Mutating an antibody Fv against a molybdopterin synthase sulfur carrier

The target is the sulfur carrier subunit of molybdopterin synthase from Gammaproteobacteria. The site combines a largely hydrophobic patch of strands with neighbouring loops, a short stretch of helix and the C-terminal tail.

Target sequence: MEIQFYGVLQEVAGKRSTSFPLEEPTALVEVLERLQEQLPGLAAHMPRLACAIDDEIVPRTHTIEPGATLALLPPVSGG

Starting Fv: VH: EVQLVESGGGLVQPGGSLRLSCAASGFTFSDYSMNWVRQAPGKGLEWVSYIDDIDGSTYYADSVKGRFTISRDNAKNSLYLQMNSLRAEDTAVYYCARAEHYIDDDGPAIIYDYWGQGTLVTVSS VL: DIVMTQSPLSLPVTPGEPASISCRSSQSLQYFPGIYTLDWYLQKPGQSPQLLIYLASNRLSGVPDRFSGSGSGTDFTLKISRVEAEDVGVYYCMQDLGRMTFGQGTRLEIK

The predicted pose of the binder on its target:
């Protein structure tokens, strides 16, 4: 799957997107936990993120498919 | 229950300085970014400055950059605006406003639902 | 900076009649597909500003349903279906996709 970083998260991650291998459908909350382990700088932003799968906002209890695109949307902070 | 109270306004001559304070209560101050917004008499709203709650980054309107400094003291639940080299065009009511993070089914937003009552700064010779 | 332009700047309205306020931005306010960082505030006489509408079309809890927001891209509208005396004040659109900027304000008055 692909993870896209919006707003301030591009600076925190150092990139606009990353490949994130999944072998099976996984709860989004679990994907976020694993992503934080790879990118600890995300932890401060995690409570504020909206998540979108294929351009639709979804709750963190949503299950994400291995081929999906996940967008991480922080609140806009100017810029 | 959320309260923001500005103070420190007054009459000052051009070239002078003032320090504004905004006392916060009823919420966890360190979890929120903060703004100063001003309104000249009979005029509209103008953003002045912003301080981020996560990394402490500061941002300024071009009209005040280099003269004004925003800061915060999380231990005192207080926001500050140090205003130097004041000019007549800085005359305004200065509001502090909390940047509330709001996530719902329609996406992430920053909303400014809580504003103080304002403090008047008059710059006159 | 993103310039916000409101029209009209003055809006006299008969009580019970509808009102409409336009806001245009100098560039698109799209943050993400379907999401526009455009808010509407009301400043009643002698008061601090209060939020009415966020993300172009979402009413803040407690705001009467006679208020509605719409628009996309660079063109946004605030509508009041039936103006009441308590609606008097200055209405501002605001964007924070970039540095926060406000429209000039629209003064709504009862005629």
């Amino acid at each position: 799957m692909e993870i896209q970083f919006y707003g301030v998260l591009q600076e925190v991650a150092g990139k606009r997107s990353t490949s994130f291998p999944l072998e099976e459908p996984t709860a989004l909350v679990e994907v976020l936990e694993r992503l934080q382990e790879q990118l600890p700088g995300l932890a401060a932003h995690m409570p504020r993120l909206a998540c979108a799968i294929d351009d639709e906002i979804v709750p963190r209890t949503h299950t994400i498919e291995p081929g999906a695109t996940l967008a991480l949307l922080p609140p806009v902070s100017g810029g | 229950e959320v309260q923001l109270v500005e103070s420190g306004g007054g009459l000052v001559q051009p070239g002078g300085s003032l320090r504004l304070s905004c006392a916060a209560s009823g919420f966890t101050f360190s979890d929120y970014s903060m703004n100063w917004v001003r309104q000249a008499p009979g005029k509209g709203l103008e953003w002045v400055s912003y301080i981020d709650d996560i990394d402490g980054s500061t941002y300024y309107a071009d009209s005040v950059k280099g003269r004004f400094t925003i800061s915060r003291d999380n231990a005192k639940n207080s926001l500050y605006l140090q205003m130097n080299s004041l000019r007549a065009e800085d005359t305004a009511v200065y509001y502090c406003a909390r940047a509330e993070h709001y996530i719902d089914d329609d996406g992430p937003a920053i909303i400014y639902d809580y504003w103080g009552q304002g403090t008047l700064v008059t710059v006159s010779s | 900076d993103i310039v916000m332009t409101q029209s009209p700047l003055s809006l006299p309205v008969t009580p019970g009649e509808p009102a409409s306020i336009s806001c245009r931005s100098s560039q698109s306010l799209q943050y993400f597909p379907g999401i526009y960082t455009l808010d509407w505030y009301l400043q009643k006489p002698g008061q601090s500003p209060q939020l009415l509408i966020y993300l172009a079309s979402n009413r803040l809890s407690g705001v009467p349903d006679r208020f509605s927001g719409s628009g996309s891209g660079t063109d946004f509208t605030l509508k009041i279906s039936r103006v009441e005396a308590e609606d008097v004040g200055v209405y501002y659109c605001m964007q924070d996709l970039g540095r926060m900027t406000f429209g000039q304000g629209t003064r709504l008055e009862i005629k």

All structures and outcomes here are computed by a model that scores predicted interfaces, and none is measured. Antibody residues carry H: for the heavy chain or L: for the light chain, while target residues have no prefix. Numbering is sequential along each chain. Each variant is made from and compared with the current lead, initially the starting Fv.

1. Problem: H:I110T puts a hydroxyl group into CDR-H3. What is the predicted effect? Solution: It is positive, and the variant becomes the current lead. H:Ile110 rests against Pro75, Val76 and Ser77 in the target's tail, whereas H:Thr110 hydrogen-bonds to the backbone of Val76. L:Pro33 also gains contact with Asp55. Threonine keeps the branched shape of isoleucine, so the benefit probably comes from giving an exposed backbone group a polar partner.

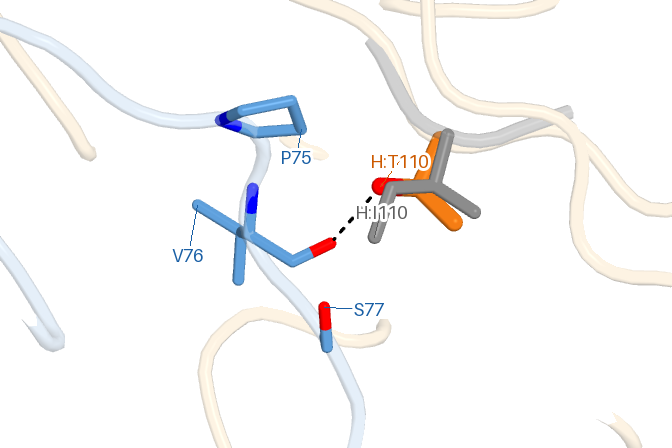
H:I110T beside Pro75, Val76 and Ser77, with the old side chain in gray, the new one in orange and target residues in blue. Here and below, any dashes link polar atoms that lie close in one sampled model; some don't hold up in repeat predictions, and the text doesn't count them.

2. Problem: How does L:Y31N, which exchanges a CDR-L1 ring for a small amide, compare with the current lead? Solution: It is far inferior by the score and is dropped. L:Tyr31 lies against Tyr6, Leu73 and Val76 and hydrogen-bonds to the backbone of Pro74. Asparagine is probably too short and polar to do both jobs, although the model cannot place this variant reliably, so its contacts are unknown.

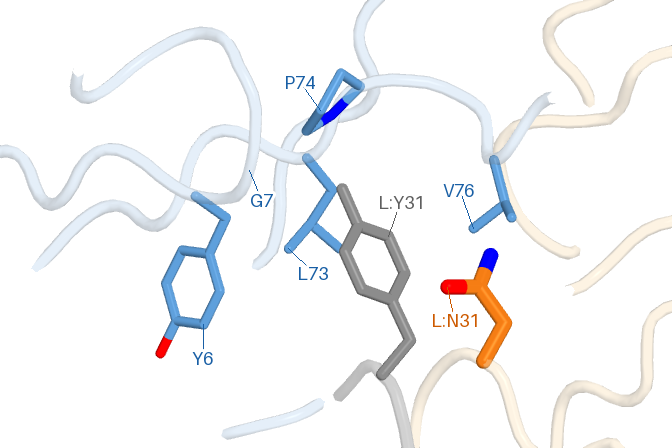
L:Y31N with Tyr6, Leu73, Pro74 and Val76 of the target.

3. Problem: H:D31Y/H:T110D removes a carboxylate from CDR-H1 and adds one to CDR-H3. What happens? Solution: The modelled interface deteriorates sharply, and the current lead stands. H:Asp31 makes a backbone hydrogen bond to Arg48, while H:Tyr31 finds no lasting contact. H:Asp110 loses threonine's bond to Val76 and only grazes the tail, and L:Tyr31 parts from Tyr6. A charged aspartate cannot donate a hydrogen bond as threonine can and is costly to bury, which may explain the loss, but either mutation could contribute.

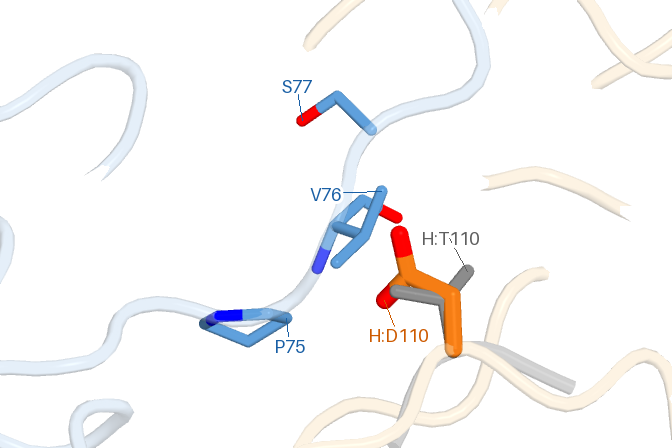
H:T110D beside Pro75, Val76 and Ser77.

4. Problem: What follows from H:Y59H/H:G107V, a smaller ring in CDR-H2 and a new side chain in CDR-H3? Solution: The score is about the same, and neither mutation is kept. H:His59 meets Gly79 as tyrosine does, and H:Val107 stays at the fringe near Ile57. H:Asp106 gains contact with Pro59 and L:Phe32 with Ile57, while H:Pro108 leaves Leu73 and Pro74 and L:Tyr31 leaves Tyr6. These gains and losses may offset each other.

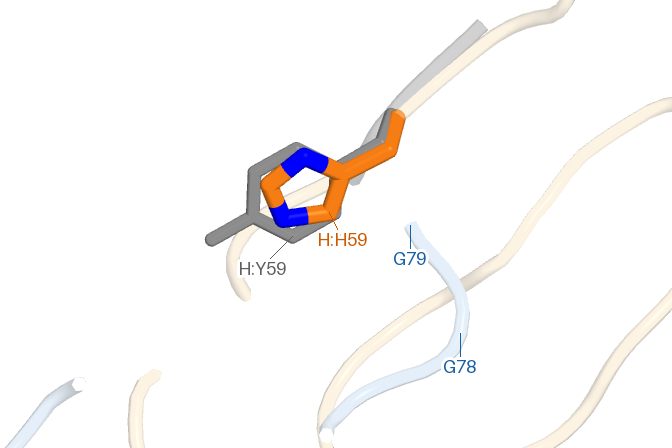
H:Y59H next to Gly78 and Gly79.

5. Problem: H:D106S removes a negative charge from CDR-H3. How does predicted affinity respond? Solution: It is essentially unchanged, so the current lead stays. H:Asp106 only brushes Ile57, and serine has no consistent contact, suggesting that there is little here to lose.

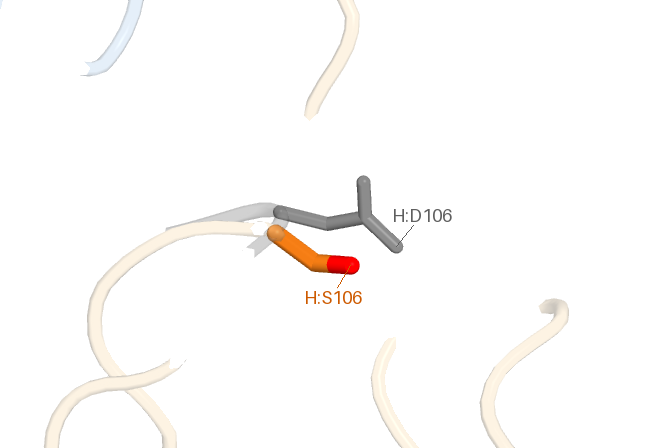
H:D106S, with no target residue close enough to be drawn.

6. Problem: H:T110V/L:Y31F takes a hydroxyl from both CDR-H3 and CDR-L1 while roughly preserving shape. What is the result? Solution: The pair is expected to reduce affinity and is set aside. H:Val110 lies along Pro75, Val76 and Ser77, and L:Phe31 against Leu73, Pro74 and Val76, but both hydrogen bonds to the target backbone disappear, as does the ring's contact with Tyr6. H:Tyr50 loses Ser77 and H:Ile103 loses Ala50, while L:Asp96 gains a main-chain bond with Gly78. The hydroxyls appear useful, although their separate contributions are unresolved.

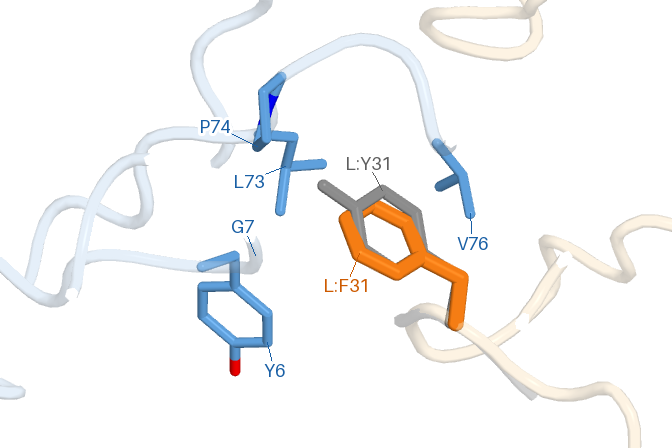
L:Y31F among Tyr6, Leu73, Pro74 and Val76.

7. Problem: What does L:R99N do by replacing a long, positive CDR-L3 side chain with a short, neutral one? Solution: The predicted effect is neutral, and the mutation is not adopted. Both residues only skim Gly79 at the end of the tail, so neither length nor charge seems important here.

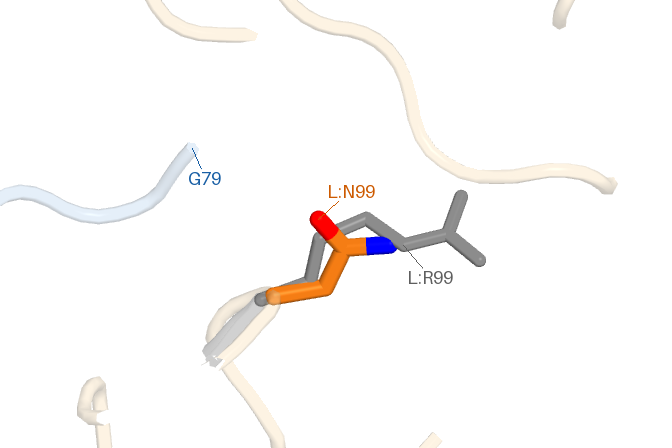
L:R99N near Gly79.

8. Problem: H:Y32S/H:I103V shrinks side chains in CDR-H1 and CDR-H3. How does it fare? Solution: It outperforms the current lead in silico, and both mutations are carried forward. Neither H:Tyr32 nor H:Ser32 holds a stable contact with the target, and H:Val103 sits against Arg48, Leu49 and Ala50 just as isoleucine does. Valine is apparently large enough for this patch, but the contacts do not explain the gain or show which mutation supplies it.

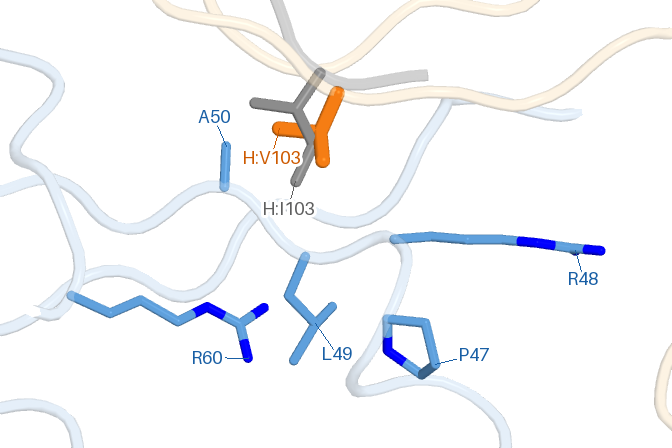
H:I103V with Pro47, Arg48, Leu49, Ala50 and Arg60.

9. Problem: In CDR-L1, L:Y31W/L:F32M enlarges one ring and replaces the next with a flexible chain. What is the predicted effect? Solution: It is strongly negative, and the variant is discarded. L:Trp31 keeps the bond to the Pro74 backbone and touches Gly7 and Val76, but gives up Tyr6 and Leu73. L:Phe32 spans Tyr6, Ala52, Asp55, Ala71 and Leu73, of which L:Met32 reaches only Tyr6 and Leu73. Poorer coverage of the strands is a likely cause, suggesting that shape matters as well as hydrophobicity.

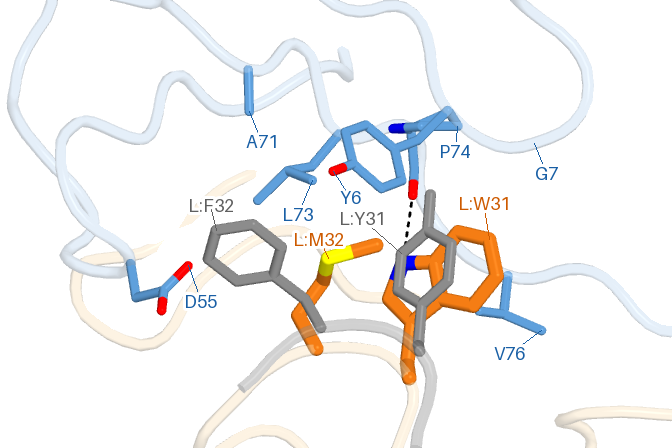
L:Y31W/L:F32M with Tyr6, Gly7, Asp55, Ala71, Leu73, Pro74 and Val76.

10. Problem: What does H:D106S do now that CDR-H3 also carries H:Val103? Solution: The variant again scores level with the current lead, and aspartate is retained. As before, a glancing contact with Ile57 vanishes and serine forms nothing lasting in its place.

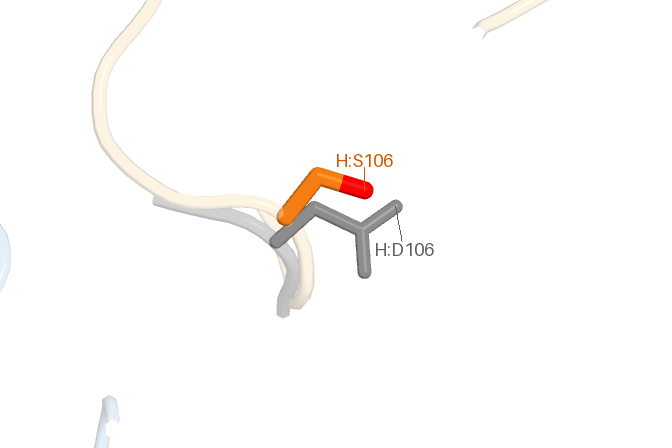
H:D106S, with no target residue within drawing distance.

11. Problem: H:D105K/L:L97I reverses a charge in CDR-H3 and moves a side-chain branch in CDR-L3. How does the modelled interface respond? Solution: It holds about steady, and the current lead is unchanged. H:Lys105 is as marginal to Ile57 as aspartate is, and L:Ile97 is as marginal to Val76 as leucine is. Tolerance of a charge reversal suggests that H:Asp105 faces mostly solvent.

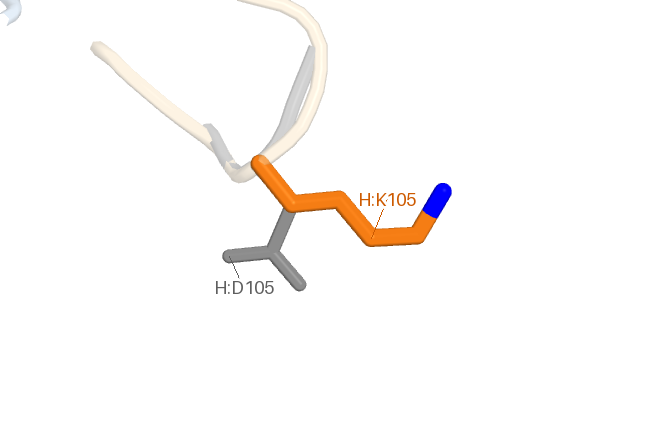
H:D105K, with no target residue near enough to appear.

12. Problem: H:T110I/L:Q30R restores the original CDR-H3 isoleucine and adds a positive charge to CDR-L1. What is expected? Solution: The pair is expected to reduce affinity greatly and is not kept. H:Ile110 returns to lying along Pro75, Val76 and Ser77 without the hydrogen bond. Neither L:Gln30 nor L:Arg30 engages the target consistently. The lost bond fits the lesson of variant 1, although arginine may add an indirect penalty.

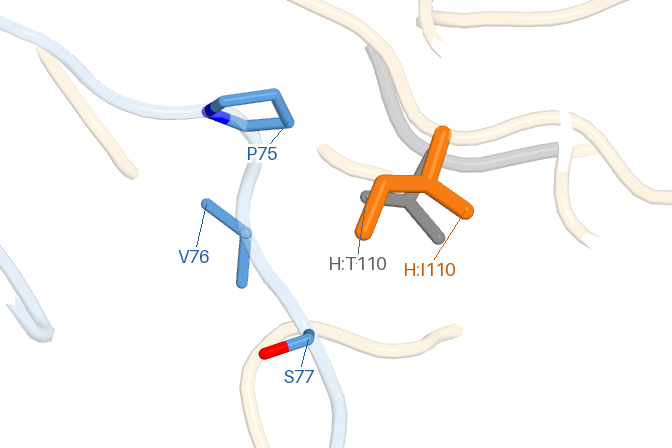
H:T110I beside Pro75, Val76 and Ser77.

13. Problem: How does CDR-H3 accommodate the methionines of H:H101M/H:G107M? Solution: The variant underperforms by a wide margin in silico, so the current lead remains. H:Met101 touches Arg48 and Pro75 as histidine does, and H:Met107, like glycine, hardly reaches Ala50 and Ile57. The changes lie elsewhere: L:Ile35 gains Ile57, but H:Val103 loses Arg48, Leu49 and Ala50. One or both methionines may reshape the loop. Loss of glycine alone is a doubtful explanation, since variant 4 tolerates valine there.

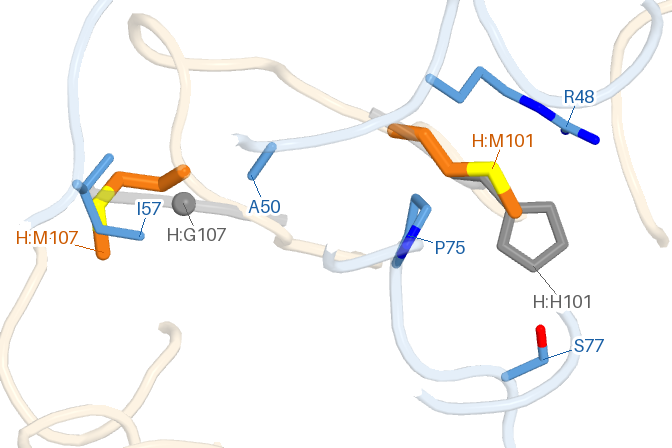
H:H101M/H:G107M with Arg48, Ala50, Ile57, Pro75 and Ser77.

14. Problem: L:M100P constrains the backbone of CDR-L3. What is the outcome? Solution: Predicted affinity hardly moves, and methionine stays. Proline settles against Gly78, which methionine only grazes. H:Tyr50 and H:Tyr59 also gain contact with Gly78, and L:Asp96 with Val76, but H:Asp31 loses its backbone bond to Arg48. That loss may cancel the gains, or extra packing around a flexible tail may be worth little.

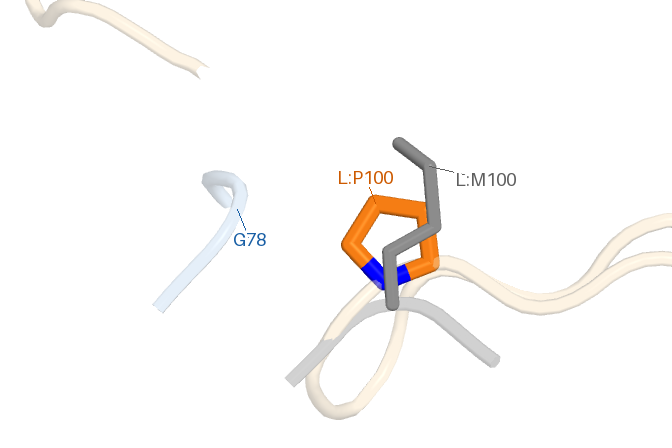
L:M100P next to Gly78.

15. Problem: H:A109I/L:N58K adds bulk to CDR-H3 and a positive charge to CDR-L2. How does it compare? Solution: It is superior by the score and becomes the current lead. H:Ile109, like alanine, only brushes Pro75, and neither L:Asn58 nor L:Lys58 has a persistent target contact. The contacts therefore leave the gain unexplained. A branched residue might steady the loop, or lysine might alter long-range electrostatics, but neither mutation is tested alone.

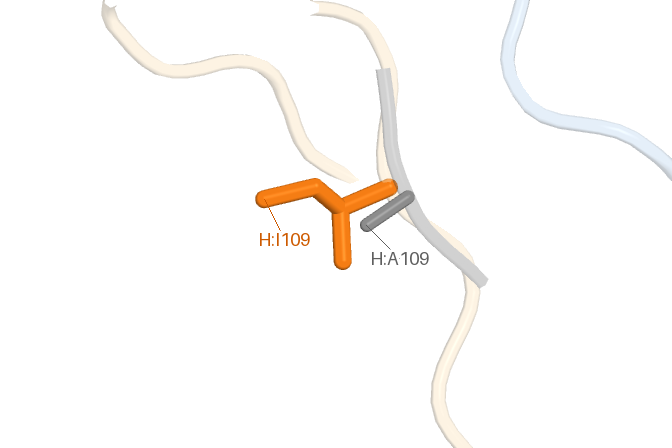
H:A109I, with no target residue close enough to be shown.

16. Problem: H:P108T exchanges a CDR-H3 proline for a residue able to donate hydrogen bonds. What follows? Solution: The modelled interface deteriorates markedly, and proline is retained. H:Pro108 nestles among Ala50, Leu73, Pro74 and Pro75. Threonine keeps Pro74 and Pro75 and bonds to the Arg48 backbone, but loses Ala50 and Leu73. H:Val103 also leaves Leu49 and L:Tyr31 leaves Tyr6, while L:Met100 gains a main-chain bond with Gly78. The new hydrogen bonds apparently cannot replace the nonpolar fit and rigidity of proline.

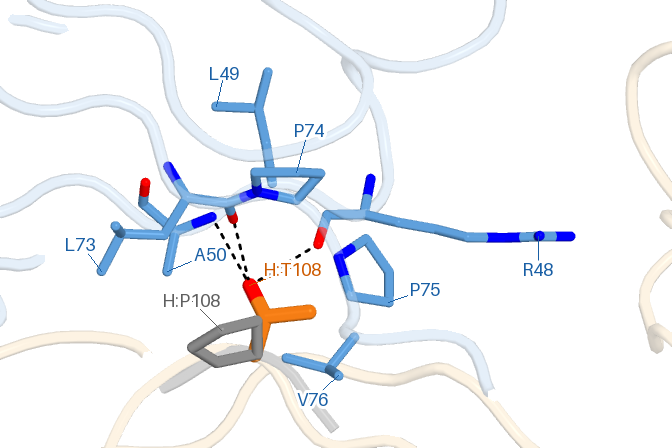
H:P108T among Arg48, Leu49, Ala50, Leu73, Pro74, Pro75 and Val76.

17. Problem: H:Y50I/L:F32V replaces rings in CDR-H2 and CDR-L1 with branched aliphatic side chains. What does the model predict? Solution: The variant is far inferior by the score and is dropped. H:Tyr50 lies against Ser77 and Gly78, whereas isoleucine scarcely reaches the tail. L:Val32 retains only Leu73 from the broad footprint of phenylalanine, and L:Tyr31 loses Tyr6, although L:Met100 gains a main-chain bond with Gly78. Both replacements seem too short, but their shares of the loss cannot be separated.

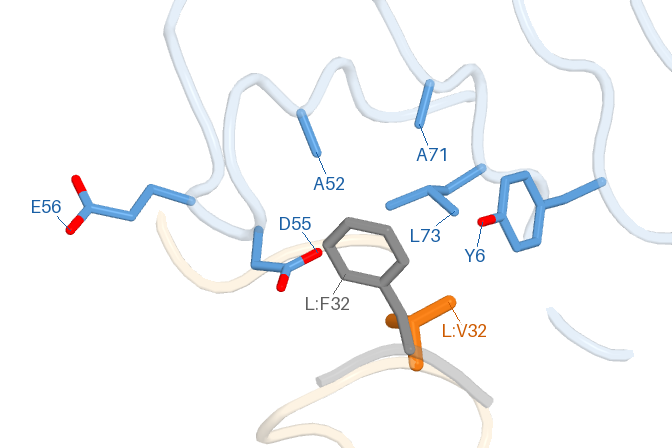
L:F32V with Tyr6, Ala52, Asp55, Ala71 and Leu73.

18. Problem: H:Y102R/L:D96Y puts arginine into CDR-H3 and tyrosine into CDR-L3. How does it perform? Solution: It roughly ties the current lead in silico and is not adopted. H:Arg102, like tyrosine, stays at the edge of Arg48 and Pro75. L:Tyr96 makes fuller contact with Val76 than aspartate does, while H:Pro108 loses Ala50, possibly an even trade.

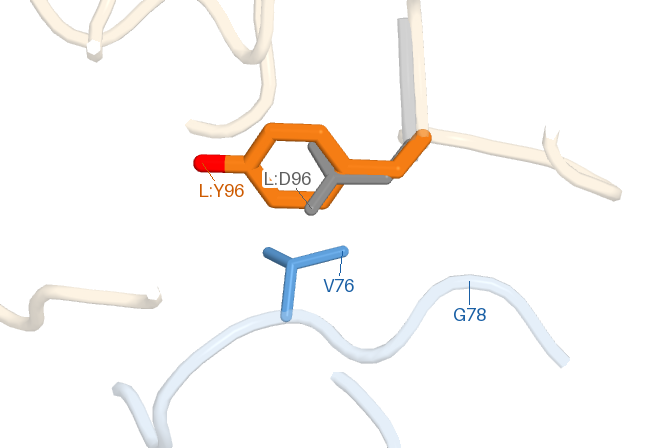
L:D96Y near Val76 and Gly78.

The best design overall is variant 15, which carries H:Y32S/H:I103V/H:A109I/H:I110T/L:N58K. It far outperforms the starting Fv in silico, and its interface is predicted with confidence.

Final Fv: VH: EVQLVESGGGLVQPGGSLRLSCAASGFTFSDSSMNWVRQAPGKGLEWVSYIDDIDGSTYYADSVKGRFTISRDNAKNSLYLQMNSLRAEDTAVYYCARAEHYVDDDGPITIYDYWGQGTLVTVSS VL: DIVMTQSPLSLPVTPGEPASISCRSSQSLQYFPGIYTLDWYLQKPGQSPQLLIYLASKRLSGVPDRFSGSGSGTDFTLKISRVEAEDVGVYYCMQDLGRMTFGQGTRLEIK

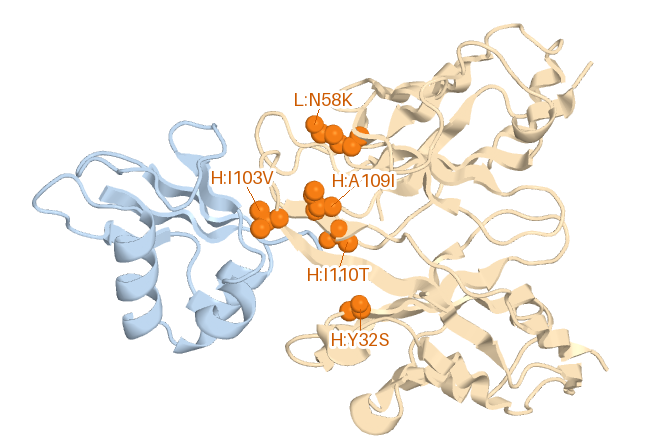
The whole final complex, with the target in pale blue, the binder in pale orange and side chains that differ from the start as orange spheres.

The predictions favor aromatic cover for this target's strands. L:Phe32 spreads across the patch around Tyr6, Ala52, Ala71 and Leu73, while L:Tyr31 combines ring packing with a hydrogen bond to the Pro74 backbone. In CDR-H3 they favor rigid, nonpolar H:Pro108 against Ala50 and Leu73 through Pro75, and the small, neutral hydroxyl side chain of H:Thr110 at the Val76 backbone.

Around Arg48, the modelled interface retains H:His101, compact H:Val103, hydrophobic H:Ile54 and a salt bridge from H:Asp53, although the latter two are never varied. H:Tyr50 and H:Tyr59 line the end of the tail. H:Y32S/H:I103V and H:A109I/L:N58K are favored as pairs, for reasons the contacts do not reveal.

The predictions disfavor variants that shrink or reshape the CDR-L1 rings, strip the hydroxyls that bond to the target backbone, pull H:Val103 off its patch, or trade the packing of H:Pro108 for a polar bond. Changes at fringe positions such as H:Asp105, H:Asp106 and L:Arg99 are expected to make little difference.